# Designing a minibinder against SmtB

The target is the HTH-type transcriptional repressor SmtB from Synergistota.

Target sequence: MTENLSDPSCGAFPRQGEHQQAKADILKAVAHPIRLAIVEMLGEGERCACKICDAFSCDRTTVSKHLAVLKSFGVVEDRKEGLFVFYRLKMPCLLPFLACLERVVRKCPCPEVPGESDGE

Starting binder: SNPFRDRAYDIAFAAFREMRRLGIKSPEAYRYLRRAIEAAQRGDERRFRENMREVYRIIRAAQ

This is the structural model for those sequences.
Amino acid sequence: MTENLSDPSCGAFPRQGEHQQAKADILKAVAHPIRLAIVEMLGEGERCACKICDAFSCDRTTVSKHLAVLKSFGVVEDRKEGLFVFYRLKMPCLLPFLACLERVVRKCPCPEVPGESDGE
Amino acid sequence: SNPFRDRAYDIAFAAFREMRRLGIKSPEAYRYLRRAIEAAQRGDERRFRENMREVYRIIRAAQ
């Protein structure tokens, strides 16, 4: 059954607007350097919360809040195995998107990093 | 990341899975395991080893 899409406003796309809002919410959920890094890390597979937290210099409470944001928008999901919590990427389609962004960022002429090392 | 912590988390998880496989329900074993994980998070290798020794003592006793 088709809803009345003849609403006089050209911006009156309730179903279209709902999809655009959902997309925006997902993009907002990943719009943070730590959350982007978590998504890319999980692209390599499921990972325990301890190892995720250990990958960042900020405290575990801060990383846990970022994981909660990602989880609340369905970007990641967790599972518990006793004392351990594991996270996995629920939206793998983000990975090609982020790979595209990575290529754009790498073509930026700003910083050249001669003799690149492991972040020393 | 910290090589000690990476290895410590793997060791602790392997011990947990072994405890589950053996049906160990000892609250003592789980307390030692929790303490080991907390020590690893602090980078405290001595405390990690001390608590994991107790975990493995209980695992061996159940075999």

All structures and binding outcomes here come from computation rather than measurement.

## Step 1: R5Y + D6F + F16W

In the binder's first helix, Arg5 forms a salt bridge with the target's Asp54, Asp6 sits near that same acid, and Phe16 rests against the target's Glu81, Gly82 and Phe84. Modelling these mutations suggests poorer binding than the starting design, which remains the parent sequence, the best so far. The variant has no reliable pose. Losing the salt bridge or crowding position 16 could be responsible.

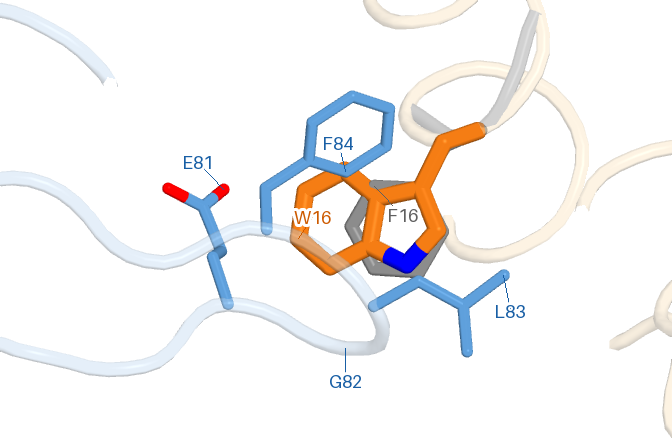
F16W overlaid on the parent's pose near target Glu81, Gly82, Leu83 and Phe84, with the old side chain gray, the new orange and target residues blue. Throughout, dashed lines are the polar contacts of just the one model drawn; the text counts only contacts that most of the models share.

## Step 2: N2M + R5K

The binder's Asn2, in a loop, only grazes the target's Asp54, which Arg5 pairs with. With these mutations, binding is expected to stay about level, and the parent stands. Met2 makes no lasting contact, Lys5 just brushes Asp54, and binder Gln41 leaves target Arg60. The lost contacts apparently contribute little here.

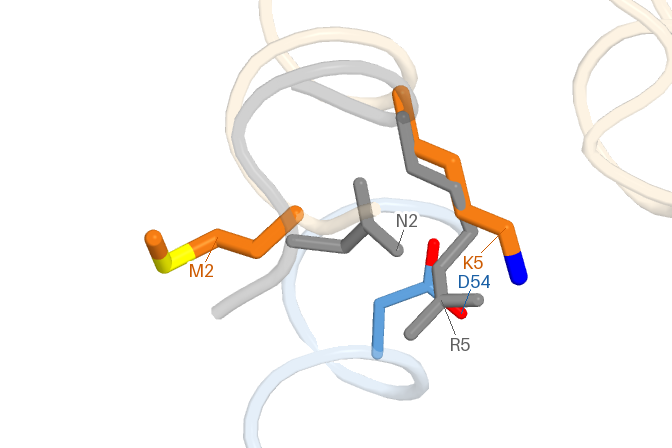
R5K and N2M beside target Asp54.

## Step 3: R5D + Y9F + I37L

Besides Arg5, this step changes the binder's Tyr9, which lies against target Cys50, Lys51 and Asp54, and second-helix Ile37, which touches target Phe84. The combination is predicted to reduce binding and is dropped. No dependable pose emerges. Asp5 would face another acid, a plausible penalty, though the missing hydroxyl or altered branching may also matter.

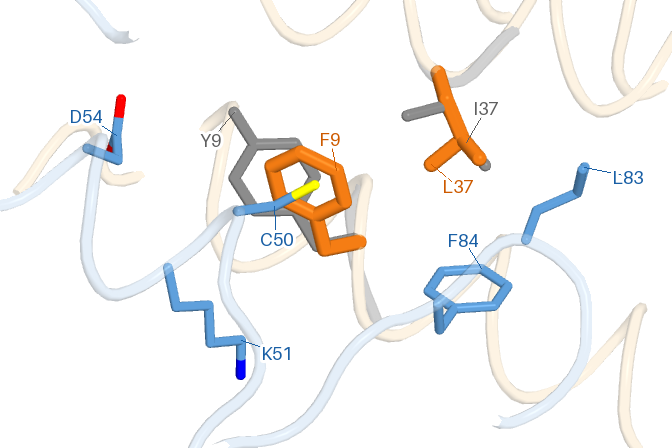
Y9F and I37L overlaid on the parent's pose near target Cys50, Lys51, Asp54, Leu83 and Phe84.

## Step 4: F13W + F16M + I37E

The binder's Phe13 covers target Glu81, Phe84 and Phe86, while Phe16 and Ile37 also meet Phe84. Introduced into the parent sequence, these mutations loosen predicted binding and are discarded. The model cannot place the variant with confidence. A bulkier ring and a new charge beside this aromatic patch may both fit badly.

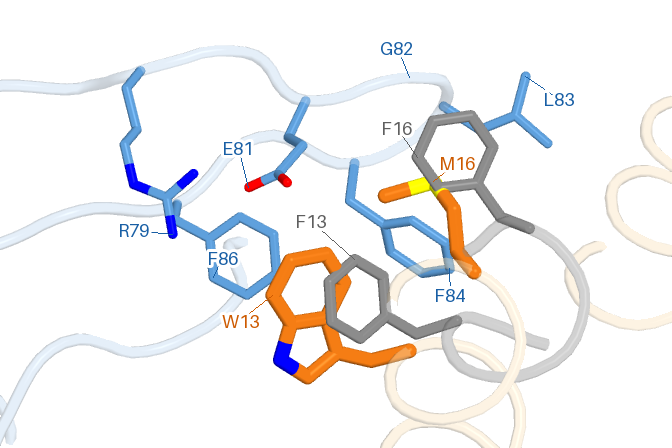
F16M and F13W near target Arg79, Glu81, Gly82, Leu83, Phe84 and Phe86.

## Step 5: Y9K + R20Y + Q41N

The binder's Tyr9 lies across the target helix bearing Lys51, Arg20 forms a salt bridge with target Glu81, and Gln41 touches target Arg60. The calculation suggests poorer binding, so the parent stays. The pose is uncertain, but Lys9 would bring positive charge toward Lys51, and Tyr20 cannot form a salt bridge.

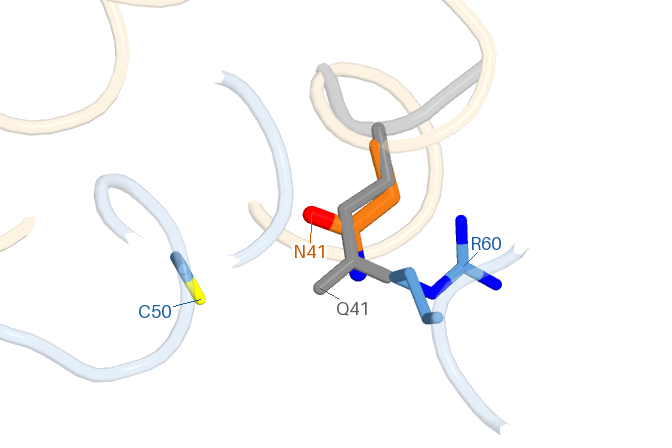
Q41N overlaid on the parent's pose near target Cys50 and Arg60.

## Step 6: N2M + R35E

The binder's Asn2 skims target Asp54, and Arg35 in the second helix has no stable target contact. Binding is expected to remain roughly equal to the parent's, and neither mutation is kept. Neither new residue engages the target, which probably explains why even a charge reversal is tolerated. Elsewhere, binder Arg17 gains a salt bridge with target Glu81.

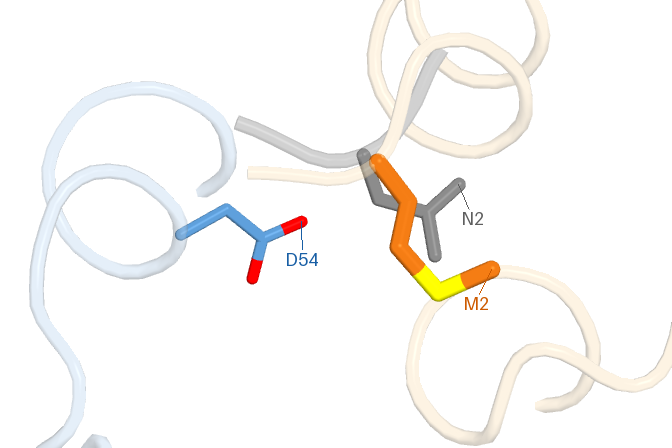
N2M beside target Asp54.

## Step 7: F4W + F16D

The binder's Phe4 has no consistent target contact, while Phe16 leans on target Glu81, Gly82 and Phe84. This pair is predicted to boost binding greatly, and the variant becomes the parent sequence.

Trp4 also stays off the target. Asp16 still touches Gly82 and Phe84 and adds a hydrogen bond to the backbone of target Leu83. Binder Ala12 now reaches Phe84, and Arg20 reaches Gly82. A short carboxylate can accept a hydrogen bond from an exposed loop amide, and removing the ring may let the helix settle closer. The contacts point toward Asp16, but it is not tested apart from Trp4.

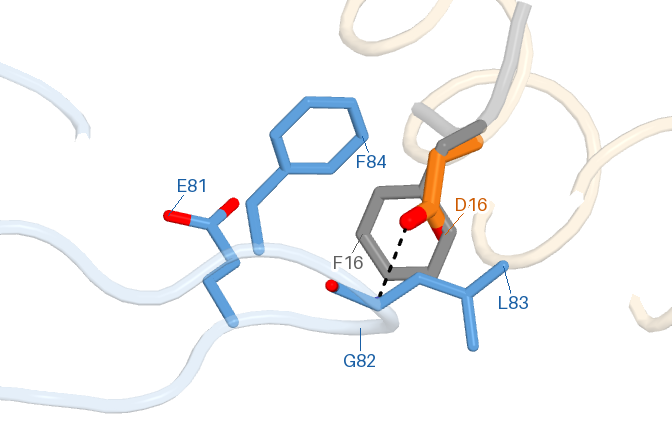
F16D near target Glu81, Gly82, Leu83 and Phe84.

## Step 8: L33F + R34W

Leu33 and Arg34, in the binder's second helix, both press against target Leu83. In the new parent, these mutations sharply loosen predicted binding and are rejected. No trustworthy pose results. Two large, rigid rings may leave too little room for the target loop.

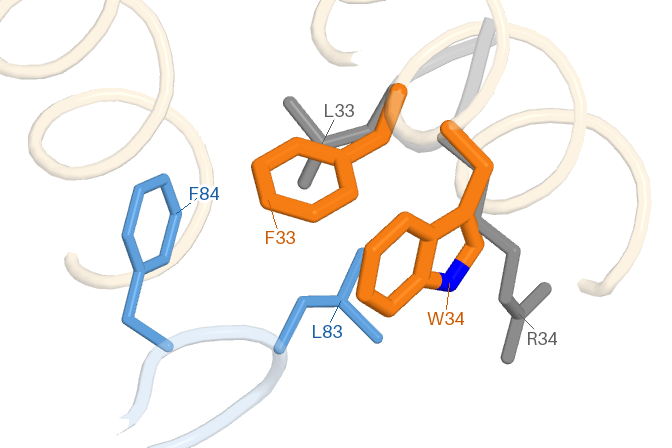
R34W and L33F overlaid on the parent's pose near target Leu83 and Phe84.

## Step 9: D6E + D10A + D16E

The binder's Asp6 grazes target Lys51, Asp10 forms a salt bridge with it, and Asp16 bonds to the target's Leu83 backbone. Modelling suggests much poorer binding, and the parent is retained. The variant has no settled pose. Ala10 removes a charge pair, and Glu16 may be one carbon too long for the backbone bond.

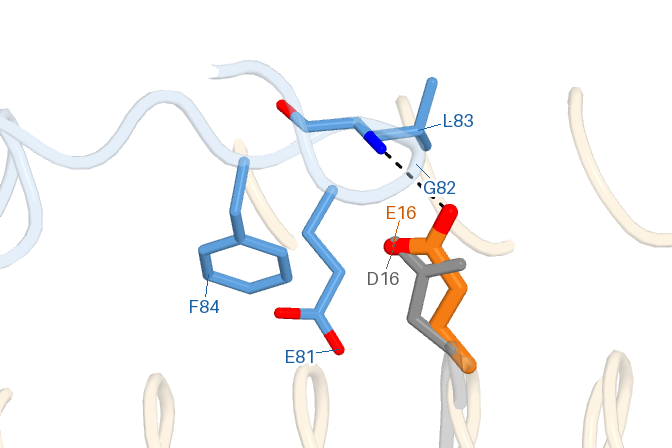
D16E near target Glu81, Gly82, Leu83 and Phe84.

## Step 10: Y9A + F13V

The binder's Tyr9 covers target Cys50, Lys51 and Asp54, now also hydrogen bonding to Asp54. Phe13 contacts target Glu81, Phe84 and Phe86. With both shortened, binding is expected to fall steeply, so the variant is set aside.

Ala9 reaches only Lys51, and Val13 keeps just the two phenylalanines. Binder Asp16 loses target Gly82, while binder Arg17 meets Glu81 and approaches the target's like-charged Arg79. The smaller side chains probably leave the interface underfilled.

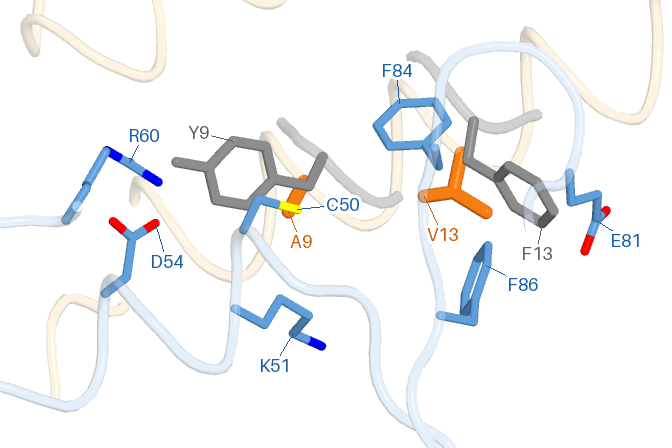
Y9A and F13V near target Cys50, Lys51, Asp54, Arg60, Glu81, Phe84 and Phe86.

## Step 11: R5K + F13I + Q41R

The binder's Arg5 pairs with target Asp54, Phe13 sits on target Glu81, Phe84 and Phe86, and Gln41 touches target Arg60. Together these mutations are predicted to boost binding, and all three enter the parent sequence.

Lys5 keeps the salt bridge. Ile13 holds both phenylalanines and trades Glu81 for target Cys48, so its branched shape may suit this hydrophobic patch. Arg41 lies against Arg60 despite their like charges, and binder Arg17 nears target Arg79; neither obviously helps. R5K appeared in the neutral step 2, which leaves Ile13 a plausible but unproven source of the gain.

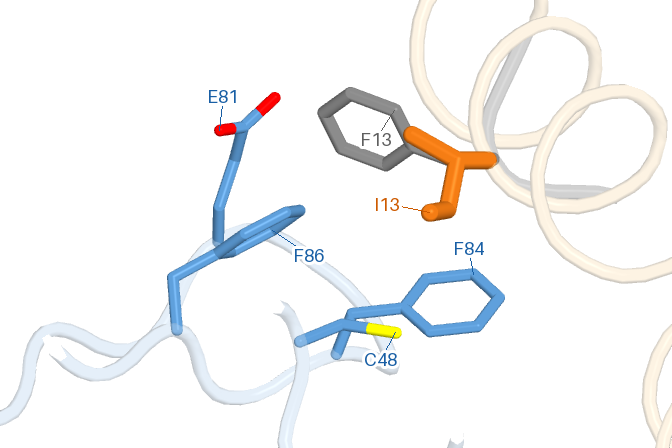
F13I near target Cys48, Glu81, Phe84 and Phe86.

## Step 12: N2P + I13M + D16P

The binder's Asn2 is now free of the target, Ile13 contacts target Cys48, Phe84 and Phe86, and Asp16 holds the target's Leu83 backbone. These mutations greatly loosen predicted binding and are not kept. No convincing pose is found. Pro16 cannot make the side-chain hydrogen bond and probably distorts the helix, obscuring any effect of Met13.

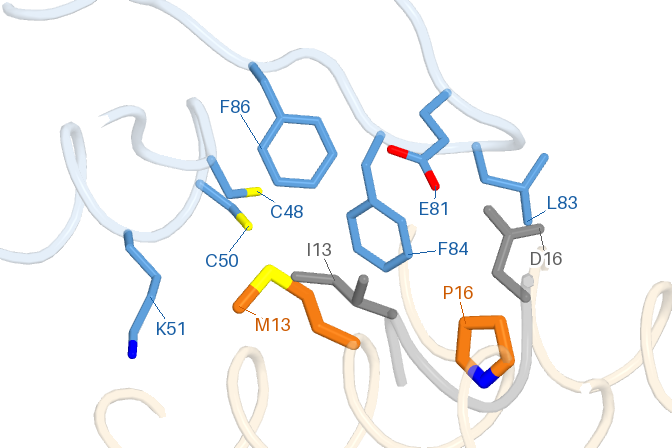
I13M and D16P near target Cys48, Cys50, Lys51, Glu81, Leu83, Phe84 and Phe86.

## Step 13: I13V + R20K + I37L

The binder's Ile13 spans target Cys48, Phe84 and Phe86. Arg20 touches target Gly82 and pairs with Glu81, and Ile37 meets target Leu83 and Phe84. The calculation suggests far poorer binding, leaving the parent in place.

Val13 loses Cys48, Lys20 has no lasting contact, and Leu37 loses Leu83. Each mutation looks conservative, yet each gives up a contact, suggesting that reach and shape matter as well as chemical class.

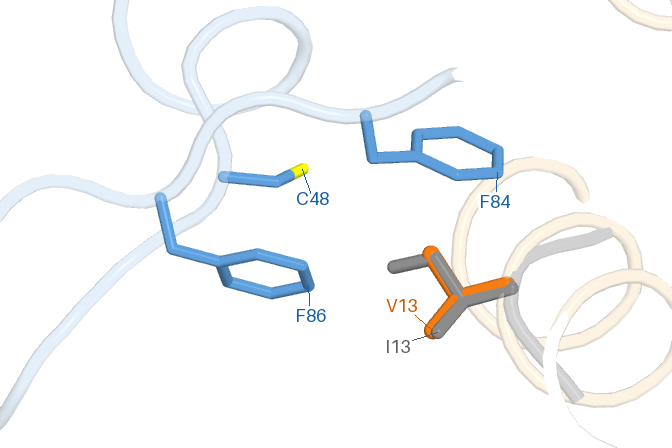
I13V near target Cys48, Phe84 and Phe86.

## Step 14: R17K + R20Y

The binder's Arg17 and Arg20 both form salt bridges with target Glu81, with Arg17 also near target Arg79. Binding is expected to drop far below the parent's, and both arginines stay. Lys17 hardly reaches Glu81, and Tyr20 makes no stable contact. Arginine's long side chain and broad guanidinium group may hold this acid in a way neither replacement can.

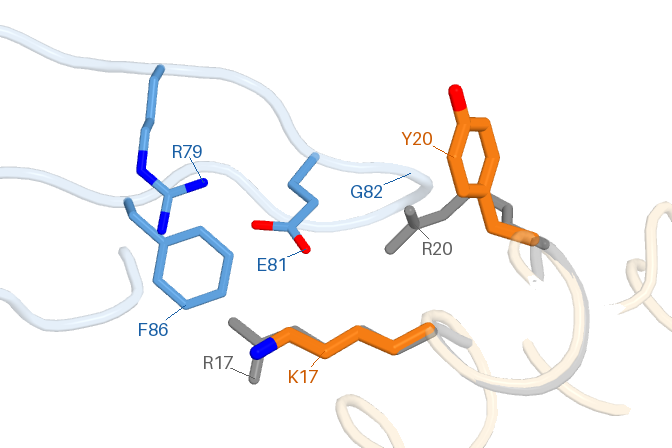
R17K and R20Y near target Arg79, Glu81, Gly82 and Phe86.

## Step 15: Y9P + R34E + R41H

The binder's Tyr9 covers target Cys50 and Lys51 and bonds to Asp54, Arg34 rests on target Leu83, and Arg41 adjoins target Arg60. This set is predicted to reduce binding severely and is discarded.

Pro9 keeps Cys50 and Lys51 but loses Asp54, and Glu34 scarcely touches Leu83. His41 gains a hydrogen bond to Arg60, but any benefit seems outweighed by those losses and by a proline within the helix.

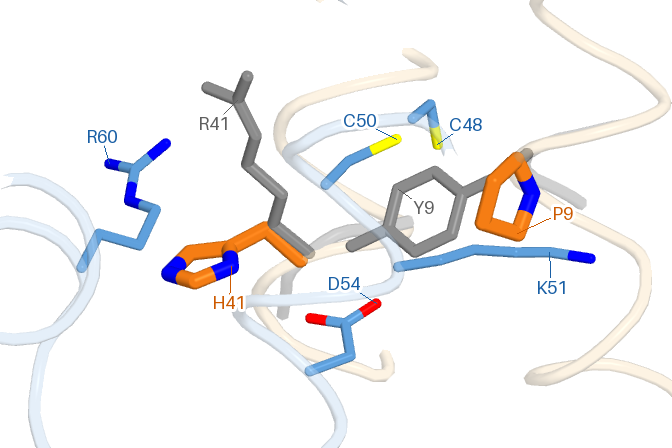
Y9P and R41H near target Cys48, Cys50, Lys51, Asp54 and Arg60.

## Step 16: R20H + L33Q

The binder's Arg20 engages target Glu81 and Gly82, and Leu33 contacts target Leu83. Added to the parent sequence, these mutations loosen predicted binding by a wide margin and are dropped.

His20 has no persistent contact. Gln33 still meets Leu83, but binder Asp16 loses its bond to that residue's backbone. Arg20 and Leu33 may help position the loop for that bond.

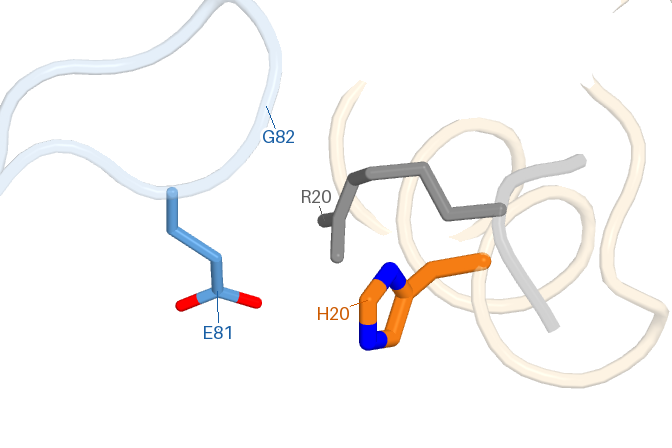
R20H near target Glu81 and Gly82.

## The resulting design

The best design comes from step 11 and carries F4W + R5K + F13I + F16D + Q41R. It has a confidently modelled interface and is predicted to bind far better than the start.

Final binder: SNPWKDRAYDIAIAADREMRRLGIKSPEAYRYLRRAIEAARRGDERRFRENMREVYRIIRAAQ

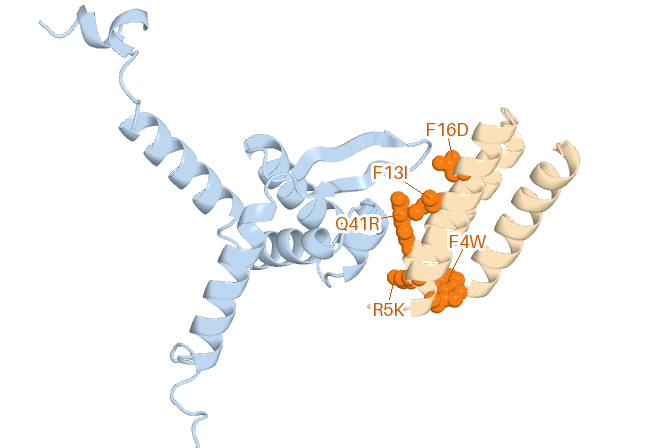
The whole final complex, with the target pale blue, the binder pale orange and side chains that differ from the start as orange spheres.

## What SmtB wants from a binder

The predictions favor a binder that surrounds the target's Glu81 to Phe86 segment. On the first helix, that means a short hydrogen-bond acceptor, Asp16, for the target's Leu83 backbone, and a medium-sized branched side chain, Ile13, for target Cys48, Phe84 and Phe86. Arginines at 17 and 20 pair with target Glu81. From the second helix, Tyr30, Leu33, Arg34 and Ile37 enclose target Leu83.

Against the target's helix, the models favor binder Tyr9 across Cys50, Lys51 and Asp54, an acid at 10 for Lys51, and lysine or arginine at 5 for Asp54. Binder positions 2 and 35 appear tolerant, while the roles of Trp4 and Arg41 remain unresolved.

The predictions argue against prolines within the first helix, large rings at 33 and 34, shrinking 9 or 13, and replacing Asp16 or Arg20, even with similar residues. Because every step combines mutations, these preferences for individual positions remain inferences.